Antibody Fv design against a head vertex assembly chaperone

The target was the head vertex assembly chaperone from an unclassified Ishigurovirus.

Target sequence: MNAAELVKQIDINQKEREKDLPTLSKTLYDQIVKEMLDMEVTSHMVESRDVDNFLFDVGPEVTIGRWDFIRQYLIPEFKKNGFDAKCVYESIEITVNKQLEVMFKWNTN

Starting Fv, numbered sequentially along each chain: VH: EVQLVESGGGLVQPGGSLRLSCAASGFDLRYLRLHWVRQAPGKGLEWVASINTYYGSTYYADSVKGRFTISADTSKNTAYLQMNSLRAEDTAVYYCARLASSPDLYYWGQGTLVTVSS VL: DIQMTQSPSSLSASVGDRVTITCRASQSIRRYLAWYQQKPGKAPKLLIYSASSLASGVPSRFSGSRSGTDFTLTISSLQPEDFATYYCQQDYSYPYTFGQGTKVEIK

Computed backbone of the complex, before any changes:
């Protein structure tokens, strides 16, 4: 393998990992929701460094930065699943959507 | 301008008490972890205590557990370290800090000296 | 508790030298390892977080790496302002712990 072939293969590998980003987002989403269930909370604060550790642990060197992953993949994953999610300083605050919370209280009466 | 400013250090006798303050400006303590780290003269860094203000959780080094209490008053944007039953080995510069858990918003104060001597 | 064993305790180097400092964790800390620089009379300054990520405003001559529980800080070409004491710190689990420090001195 010559140098040009090496650079080309590195680029191909990086782009292939980017195709997996929605799957990684779903995996991290499931882990965080499990944390919320285990703690029995409807509001949770996830530190951005934990997202860094997740991204580094599950694959080879990832080219996306933690904040781009959070904004483009992770926050949308939470929002489509009935949570409010927003960046707060260097963390993500995740809360059960208020509309769902009101419906639950009515139904448990 | 983001700042952490420690105060309340001084000379105290063994068995005495001091309360250190850490006044934060330029950011809100409600959403952040905050730490106290100390450094004895000519020695290395030692983590002392932490508070997670979102959960209210507190954590202590074994060397200070039961004697020191970390707290925060978010209405004053100020954290505290209450130090009781002080010992000579507690002599150090005490820093209020945001550590690597907040890498884009990390800050250390300039420190406040606590001297425990008879 | 997780102990952080830092080596060497001191080293002498010349401007332009490549400097390597190592830190070993007594058990897995994943990538929850930071490197700090401290100059006399000053508070520590964050250099590296998450084992290999460069903190904002830190020169690119600083880099960090991990192999299992062994962590390395490298200064690719030592500058006059880099003569300081360096500390590793784990923030994986409480109690957080620091290495003993490495003093980098002028040869």
């Amino acid at each position: 393998m010559n140098a040009a072939e090496l650079v080309k293969q590195i680029d191909i590998n990086q782009k292939e990992r980017e195709k997996d980003l929605p799957t990684l987002s779903k995996t991290l989403y499931d882990q965080i929701v499990k944390e919320m269930l285990d703690m029995e909370v409807t509001s949770h604060m996830v530190e951005s460094r934990d997202v860094d550790n997740f991204l580094f642990d599950v694959g080879p060197e990832v080219t996306i930065g933690r904040w781009d992953f959070i904004r483009q993949y992770l926050i949308p994953e939470f929002k489509k699943n009935g949570f409010d999610a927003k960046c707060v300083y260097e963390s993500i605050e995740i809360t059960v959507n208020k509309q769902l919370e009101v419906m639950f209280k009515w139904n448990t009466n | 301008e983001v700042q952490l400013v420690e105060s309340g250090g001084g000379l105290v006798q063994p068995g005495g008490s001091l309360r250190l303050s850490c006044a934060a400006s330029g950011f809100d303590l409600r959403y952040l972890r905050l730490h106290w780290v100390r450094q004895a003269p000519g020695k290395g860094l030692e983590w002392v205590a932490s508070i997670n203000t979102y959960y209210g959780s507190t954590y202590y080094a074994d060397s200070v557990k039961g004697r020191f209490t970390i707290s925060a008053d978010t209405s004053k944007n100020t954290a505290y370290l209450q130090m009781n039953s002080l010992r000579a080995e507690d002599t150090a510069v005490y820093y209020c800090a945001r550590l690597a858990s907040s890498p884009d918003l990390y800050y250390w104060g300039q420190g406040t000296l606590v001297t425990v001597s008879s | 508790d997780i102990q952080m064993t830092q080596s060497p305790s001191s080293l002498s180097a010349s401007v332009g030298d490549r400097v390597t400092i190592t830190c070993r964790a007594s058990q897995s800390i994943r990538r929850y390892l930071a490197w700090y620089q401290q100059k006399p009379g000053k508070a520590p300054k964050l250099l590296i977080y998450s084992a290999s990520s460069l903190a904002s405003g830190v020169p690119s001559r600083f880099s960090g790496s991990r192999s299992g529980t062994d962590f390395t800080l490298t200064i690719s070409s030592l500058q006059p302002e880099d003569f300081a004491t360096y500390y590793c710190q784990q923030d994986y689990s409480y109690p957080y712990t620091f290495g003993q420090g490495t003093k980098v001195e002028i040869k």

All structures and outcomes were computed rather than measured, with effects on binding judged by a model's score for the interface.

Round 1 tested VH Asp104→Glu + VL Arg31→Ala, which scored about level with the starting design. VH Asp104 had sat near the like-charged target Glu90, whereas the longer glutamate only brushed target Arg66 and Trp67. VL Ala31 kept the backbone hydrogen bond to target Asn53 and the packing against Phe56, so neither appeared to need arginine. VL Tyr96 gained a hydrogen bond to target Arg49. The starting design remained the incumbent.

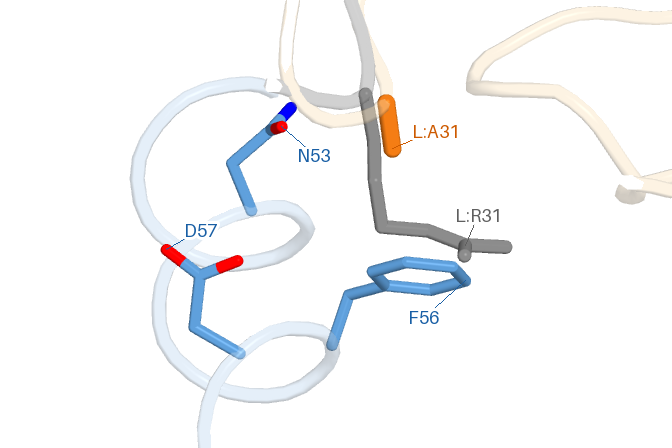
VL Arg31→Ala beside target Asn53, Phe56 and Asp57, with the old side chain gray, the new one orange and target residues blue. Each close-up shows one of several predicted models, with close polar atoms joined by dashes; the text counts only contacts that most of the models share.

In round 2, VH Tyr31→Lys + VH Ser101→Leu left the score essentially unchanged. VH Lys31 still lay against target Met45 and Val88, but traded the tyrosine's contact with target Tyr89 for a salt bridge to Glu93. VH Leu101 reached target Arg66 as well as Arg49. The pose shifted and VH Tyr54 lost its own hydrogen bond to target Glu93, so gains and losses may have cancelled. Neither swap was kept.

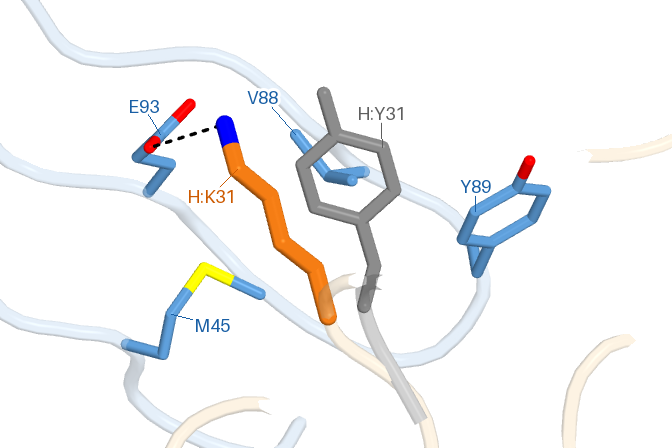
VH Tyr31→Lys with target Met45, Val88, Tyr89 and Glu93.

Round 3 combined VH Phe27→Arg + VH Tyr55→Leu + VL Ser53→Gly and was far inferior by the score. The variant could not be placed reliably on the target, leaving only the old contacts to reason from. VH Phe27 had rested on target Tyr89, while VH Tyr55 had touched target Met39 and hydrogen-bonded to His44 and the Met45 backbone. A leucine side chain cannot make those bonds, and arginine brings charge to a ring-packing site. VL Ser53 had only grazed target Phe56. The incumbent stayed.

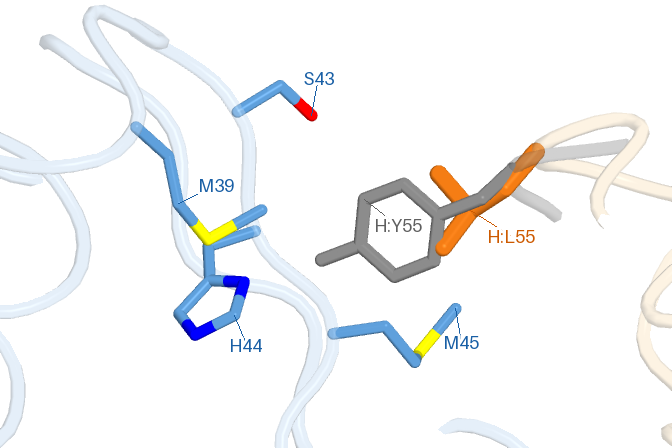
VH Tyr55→Leu laid onto the incumbent's pose, with target Met39, Ser43, His44 and Met45.

For round 4 the swaps were VH Tyr54→Leu + VL Arg31→Met + VL Tyr96→Ser. By the score the variant was far inferior, and it was dropped without yielding a dependable pose. VH Tyr54 had hydrogen-bonded to target Ser43 and Glu93 while lying against His44 and Met45, and leucine offers neither its hydroxyl nor its flat ring. That loss seemed the likeliest cause, since VL position 31 had tolerated alanine and VL Tyr96 had scarcely reached target Arg49, but it was not isolated.

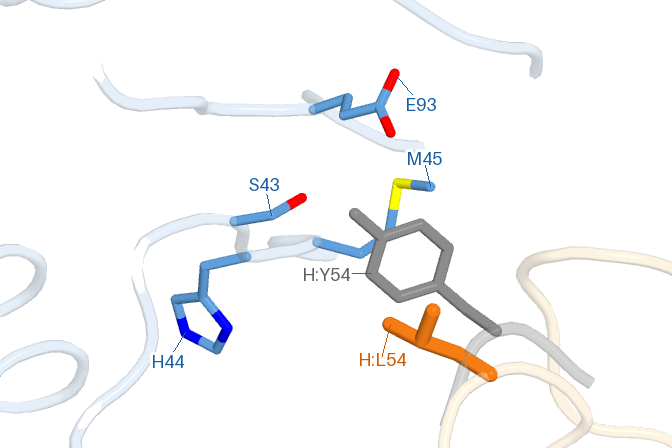
VH Tyr54→Leu overlaid on the incumbent's pose, with target Ser43, His44, Met45 and Glu93.

Round 5, VH Arg33→Lys + VH Tyr55→Trp + VL Tyr49→Phe + VL Asp91→Tyr, came out far inferior by the score and was discarded. No trustworthy complex was predicted. In the incumbent, VH Arg33 paired with target Glu47, VL Asp91 paired with target Arg49, and VL Tyr49 hydrogen-bonded to target Arg66. The swaps shortened that base, removed the acid and the hydroxyl, and enlarged the ring beside target His44. Any of these could have contributed.

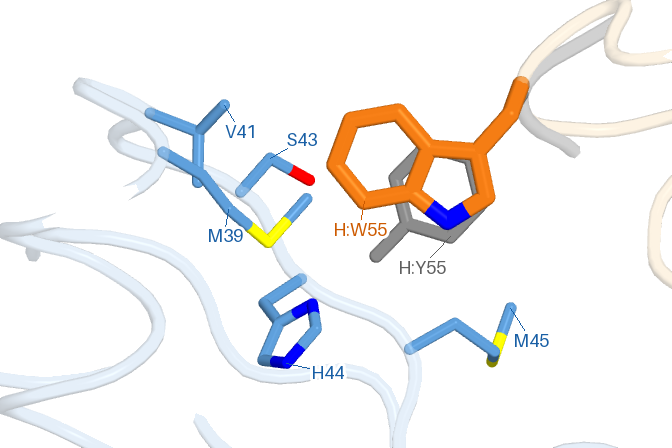
VH Tyr55→Trp placed on the incumbent's pose, with target Met39, Val41, Ser43, His44 and Met45.

Round 6 introduced VH Tyr55→His + VH Ser102→Tyr + VH Leu105→Val. It was inferior by the score, and the incumbent held. VH Ser102 had lain against target Glu90, and VH Leu105 against target Tyr89 and Glu90. A bulky tyrosine may have crowded this target loop while the shorter valine withdrew packing from it, but the new pose was too uncertain to tell.

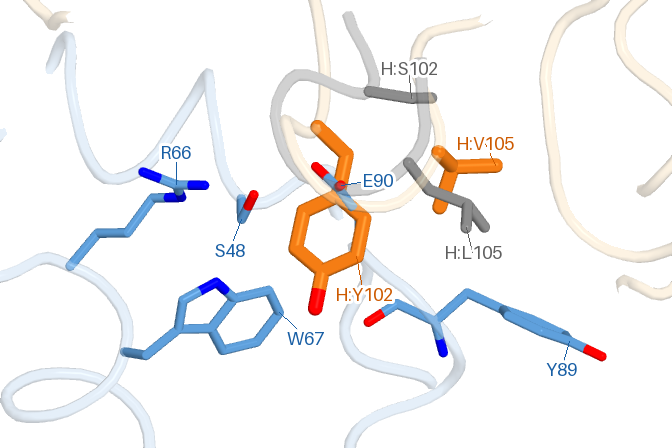
VH Ser102→Tyr + VH Leu105→Val laid onto the incumbent's pose, with target Ser48, Arg66, Trp67, Tyr89 and Glu90.

In round 7, VH Arg30→Tyr + VH Ala100→Ser proved superior by the score. Neither residue at VH position 30 held a steady contact with the target, and VH Ser100 only just reached target Arg49, where alanine had made no lasting contact. These contacts did not explain the gain, though an effect on loop shape or local charge was possible. Both swaps entered the new incumbent.

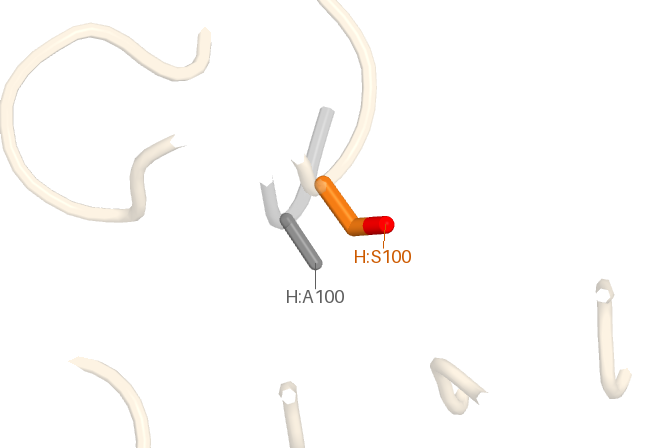
VH Ala100→Ser, with no target residue close enough to be drawn.

Round 8 tried VH Ser102→Thr + VL Arg31→Pro and roughly tied with the incumbent. VH Thr102 preserved the hydrogen bond that serine now made to target Glu90 and added one from its backbone, while VH Asp104 lost its contacts there. Proline gave up VL position 31's hold on target Asn53 and Phe56, but VL Arg30 and Tyr32 picked up hydrogen bonds to that asparagine. Neighbours seemed to compensate in both loops, and the pair was not adopted.

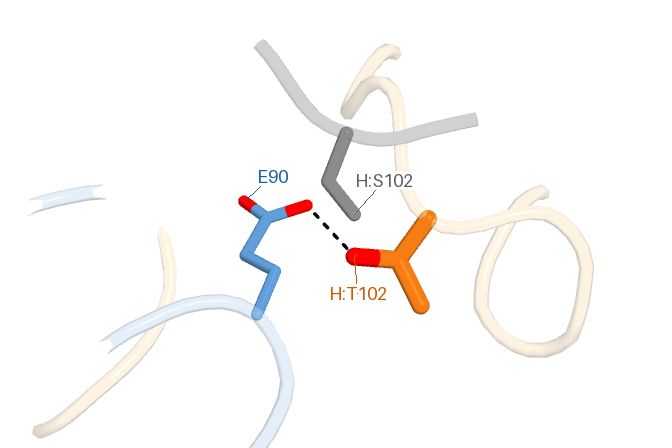
VH Ser102→Thr next to target Glu90.

With VH Leu32→Pro + VH Leu34→Met + VH Ser100→Val, round 9 was inferior by the score and was set aside. VH Pro32 touched target Met45 in place of Tyr89, VH Val100 lost the faint contact with target Arg49, and VH position 34 stayed out of the interface. VH Asp104 also lost its packing and backbone hydrogen bond to target Glu90. Poorer coverage of the target's Tyr89–Glu90 loop was a plausible cause, although the VH Asp104 contacts had vanished in round 8 at no net cost.

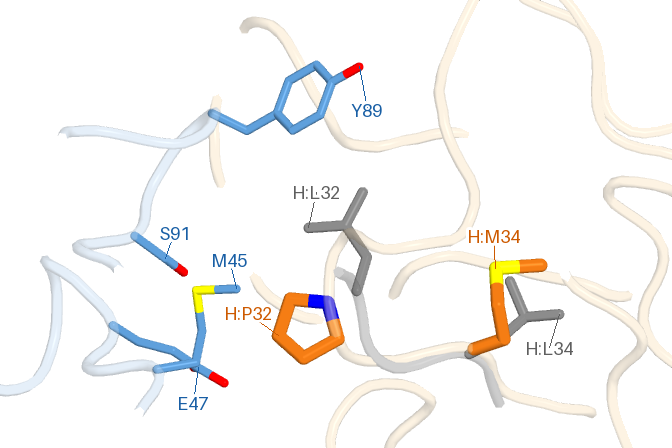
VH Leu32→Pro + VH Leu34→Met with target Met45, Glu47, Tyr89 and Ser91.

Round 10 made the swaps VH Tyr55→His + VH Ser102→Asp + VH Pro103→Ser, and the result was far superior by the score. VH Asp102 formed salt bridges with target Arg49 and Arg66, despite sitting near the like-charged Glu90. VH Ser103 now hydrogen-bonded to that glutamate, which proline had hardly touched. VH His55 lost target Met39 and the hydrogen bond to His44, but still lay against His44 and bonded to the Met45 backbone.

The pose also shifted. VH Tyr31 gained a hydrogen bond to target Glu93, VL Arg30 gained a salt bridge to target Asp52, and VH Asp104 no longer sat beside target Glu90. Placing an acid between the target's arginines was the most persuasive explanation, though no variant isolated it. VH His55 had also appeared in round 6, so its accompanying swaps or the background presumably made the difference. All three swaps were carried forward.

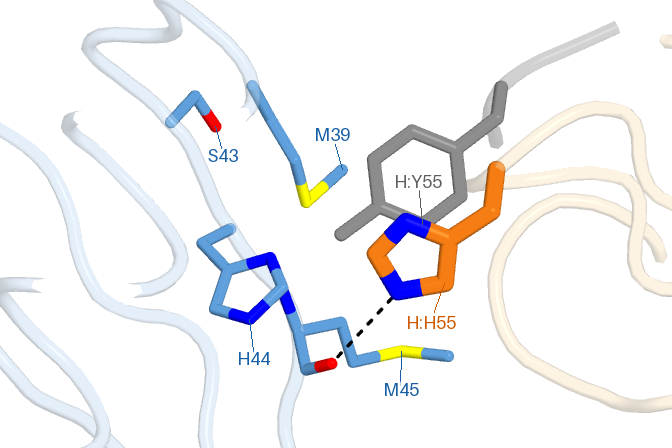
VH Tyr55→His with target Met39, Ser43, His44 and Met45.

Round 11 tested VH Tyr31→His + VH Arg33→Tyr + VH Tyr54→Arg + VH Ser103→Asn. Far inferior by the score, it gave no credible pose and was rejected. VH Tyr31 and Tyr54 had both covered target Met45 and hydrogen-bonded to Glu93, a mixed surface well suited to a ring with a polar tip. Replacing both, while removing the charge that paired VH Arg33 with target Glu47, probably took too much from the contact with the target's strands. Whether VH Asn103 could still bond to target Glu90 was unknown.

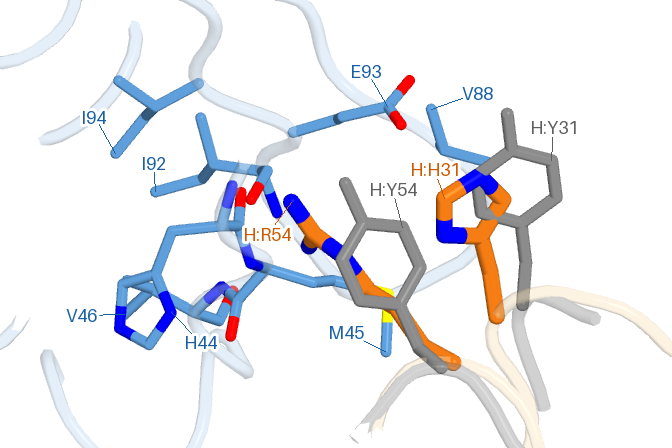
VH Tyr54→Arg + VH Tyr31→His overlaid on the incumbent's pose, with target His44, Met45, Val46, Val88, Ile92, Glu93 and Ile94.

In round 12, VH Asp102→Asn + VL Arg30→Gln + VL Tyr92→Asp was far inferior to the incumbent by the score. Its placement was unresolved, but neutral amides cannot reproduce the salt bridges from VH Asp102 to target Arg49 and Arg66, or from VL Arg30 to target Asp52. VL Tyr92 had only skimmed target Arg49 and Asn53. The result fitted a need for these charge pairs without showing which mattered more, and nothing was retained.

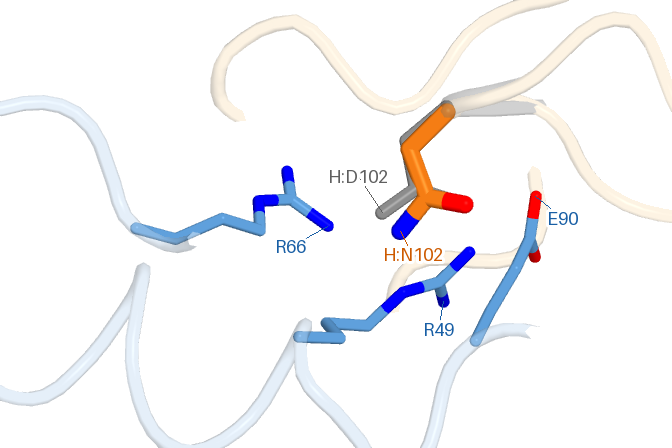
VH Asp102→Asn placed on the incumbent's pose, with target Arg49, Arg66 and Glu90.

Round 13, VH Leu29→Ile + VH Leu34→Met, scored on a par with the incumbent, which stayed. Neither position engaged the target steadily before or after, and both remained hydrophobic. Elsewhere, VH Ser103 gained packing against target Glu90 and VL Tyr32 let go of target Asn53, with no evident net effect.

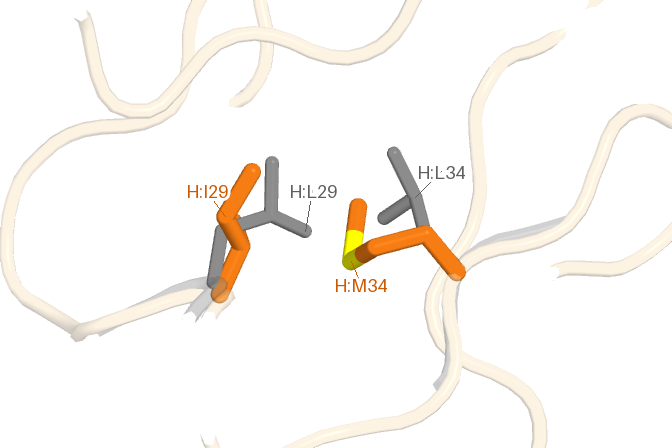
VH Leu29→Ile + VH Leu34→Met, with no target residue near enough to be drawn.

Round 14 brought VH Asp28→Asn + VH Ser103→Ala + VL Arg30→Ser + VL Asp91→Gly, a set that was far inferior by the score and was not kept. No reliable pose emerged. VH Asp28 had bonded to target Tyr89 through its backbone, which asparagine could in principle still do. The other swaps removed the VH Ser103 hydroxyl near target Glu90, VL Arg30's reach to target Asp52, Asn53 and Phe56, and VL Asp91's salt bridge to target Arg49. Lost charge pairing was again a reasonable suspect.

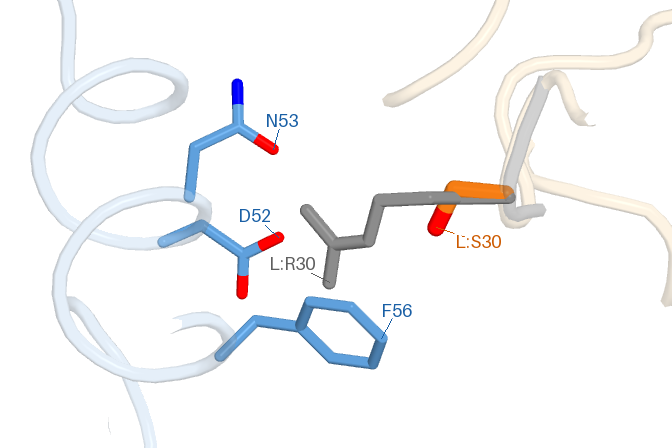
VL Arg30→Ser laid onto the incumbent's pose, with target Asp52, Asn53 and Phe56.

The swaps in round 15 were VH Ser57→Thr + VH Tyr106→Asp, and the score rated them far inferior. Neither position had a steady target contact in either design. Even so, VH Arg98 lost its salt bridge to target Glu90, VH Ser103 its hydrogen bond to the same residue, and VH Asp102 its bridge to target Arg49. A new bond from VH Ser101 to the target Ser48 backbone did not appear to compensate. Exchanging a ring for an acid at the base of CDR-H3 may have rearranged that loop. The incumbent was unchanged.

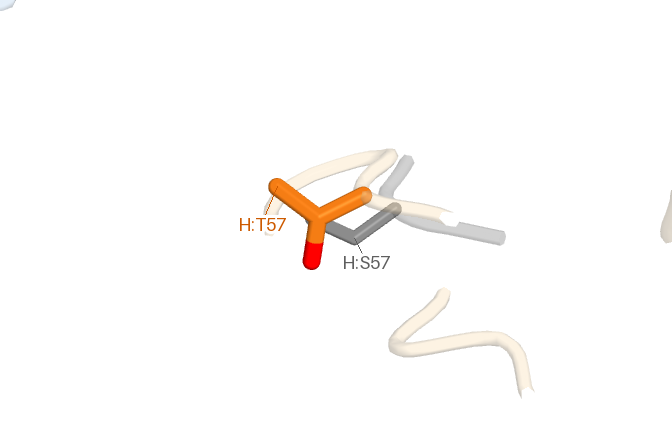
VH Ser57→Thr, with no target residue within drawing distance.

Round 16 combined VH Asp28→Tyr + VH Tyr54→Lys + VH Ser101→Gln + VL Arg30→Lys. It was far inferior by the score and was abandoned, with no convincing pose. Lysine at VH position 54 might have paired with target Glu93, but it lacked the ring that had lain on target His44 and Met45, as had leucine and arginine before it. The other swaps altered residues at target Tyr89, Arg49 and Asp52, so the blame could not be assigned to one position.

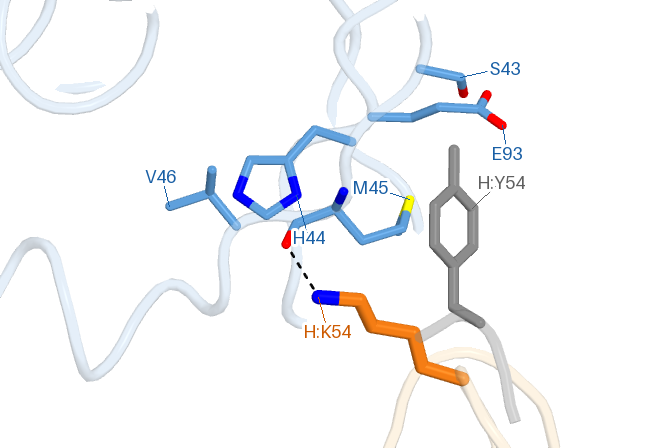
VH Tyr54→Lys with target Ser43, His44, Met45, Val46 and Glu93.

In round 17, VH Leu29→Ile + VH Leu32→Val + VH Leu105→Thr + VL Arg31→Ser was superior by the score and became the incumbent. VH Thr105 hydrogen-bonded to target Glu90 where leucine had merely rested against it, plausibly a better match for a carboxylate. VH Val32 kept the contact with target Tyr89 that proline had lost in round 9. VH position 29 and VL position 31 had no steady contact before or after. Elsewhere, VH Tyr54 gained a bond to the target His44 backbone, VH Ser100 bonded to target Arg49, and VH Asp102 was no longer close to target Glu90, while VL Tyr32 lost target Asn53. The gain could not be divided among the swaps.

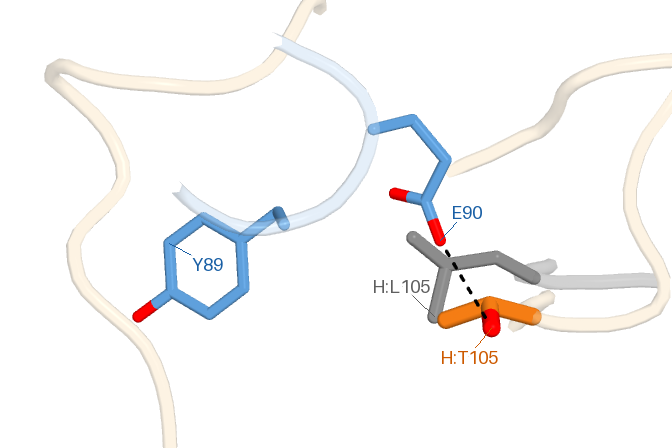
VH Leu105→Thr with target Tyr89 and Glu90.

The round 17 design was the best overall, far superior to the start by the score and with a confidently predicted interface. It carried VH Leu29→Ile + Arg30→Tyr + Leu32→Val + Tyr55→His + Ala100→Ser + Ser102→Asp + Pro103→Ser + Leu105→Thr, together with VL Arg31→Ser.

Final Fv: VH: EVQLVESGGGLVQPGGSLRLSCAASGFDIYYVRLHWVRQAPGKGLEWVASINTYHGSTYYADSVKGRFTISADTSKNTAYLQMNSLRAEDTAVYYCARLSSDSDTYYWGQGTLVTVSS VL: DIQMTQSPSSLSASVGDRVTITCRASQSIRSYLAWYQQKPGKAPKLLIYSASSLASGVPSRFSGSRSGTDFTLTISSLQPEDFATYYCQQDYSYPYTFGQGTKVEIK

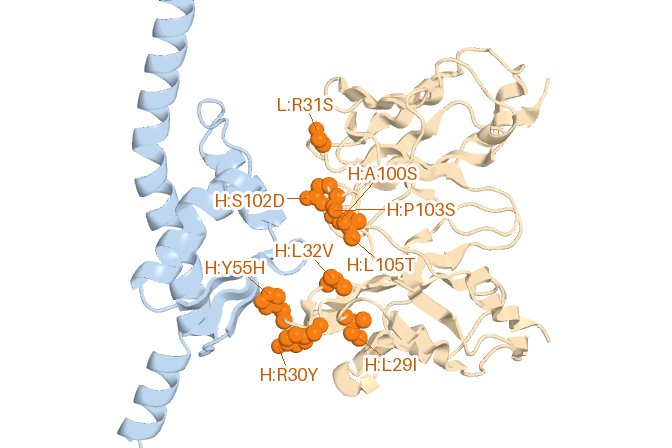
The whole final complex, with the target pale blue, the binder pale orange and side chains that differ from the start as orange spheres.

Along the target's strands, the predictions favored rings with polar groups: tyrosines at VH 31 and 54 over target Met45 and Glu93, and histidine at VH 55 beside target His44. Target Tyr89 was served by nonpolar packing from VH Phe27 and Val32 and a backbone bond from VH Asp28. The charged surface was best met with opposite charges, namely VH Asp102 between target Arg49 and Arg66, VL Asp91 at target Arg49, and arginines at VH 33, VH 98 and VL 30 facing target Glu47, Glu90 and Asp52, respectively. Small hydroxyl side chains at VH 100 and 105 added hydrogen bonds to target Arg49 and Glu90, while VL position 31 tolerated varied residues.

The predictions disfavored variants that replaced VH Tyr54, neutralized the charge pairs, or placed proline at VH 32, a bulky ring at VH 102 or an acid at VH 106. Each of these changes came with other swaps, so the cautions were inferences from combinations.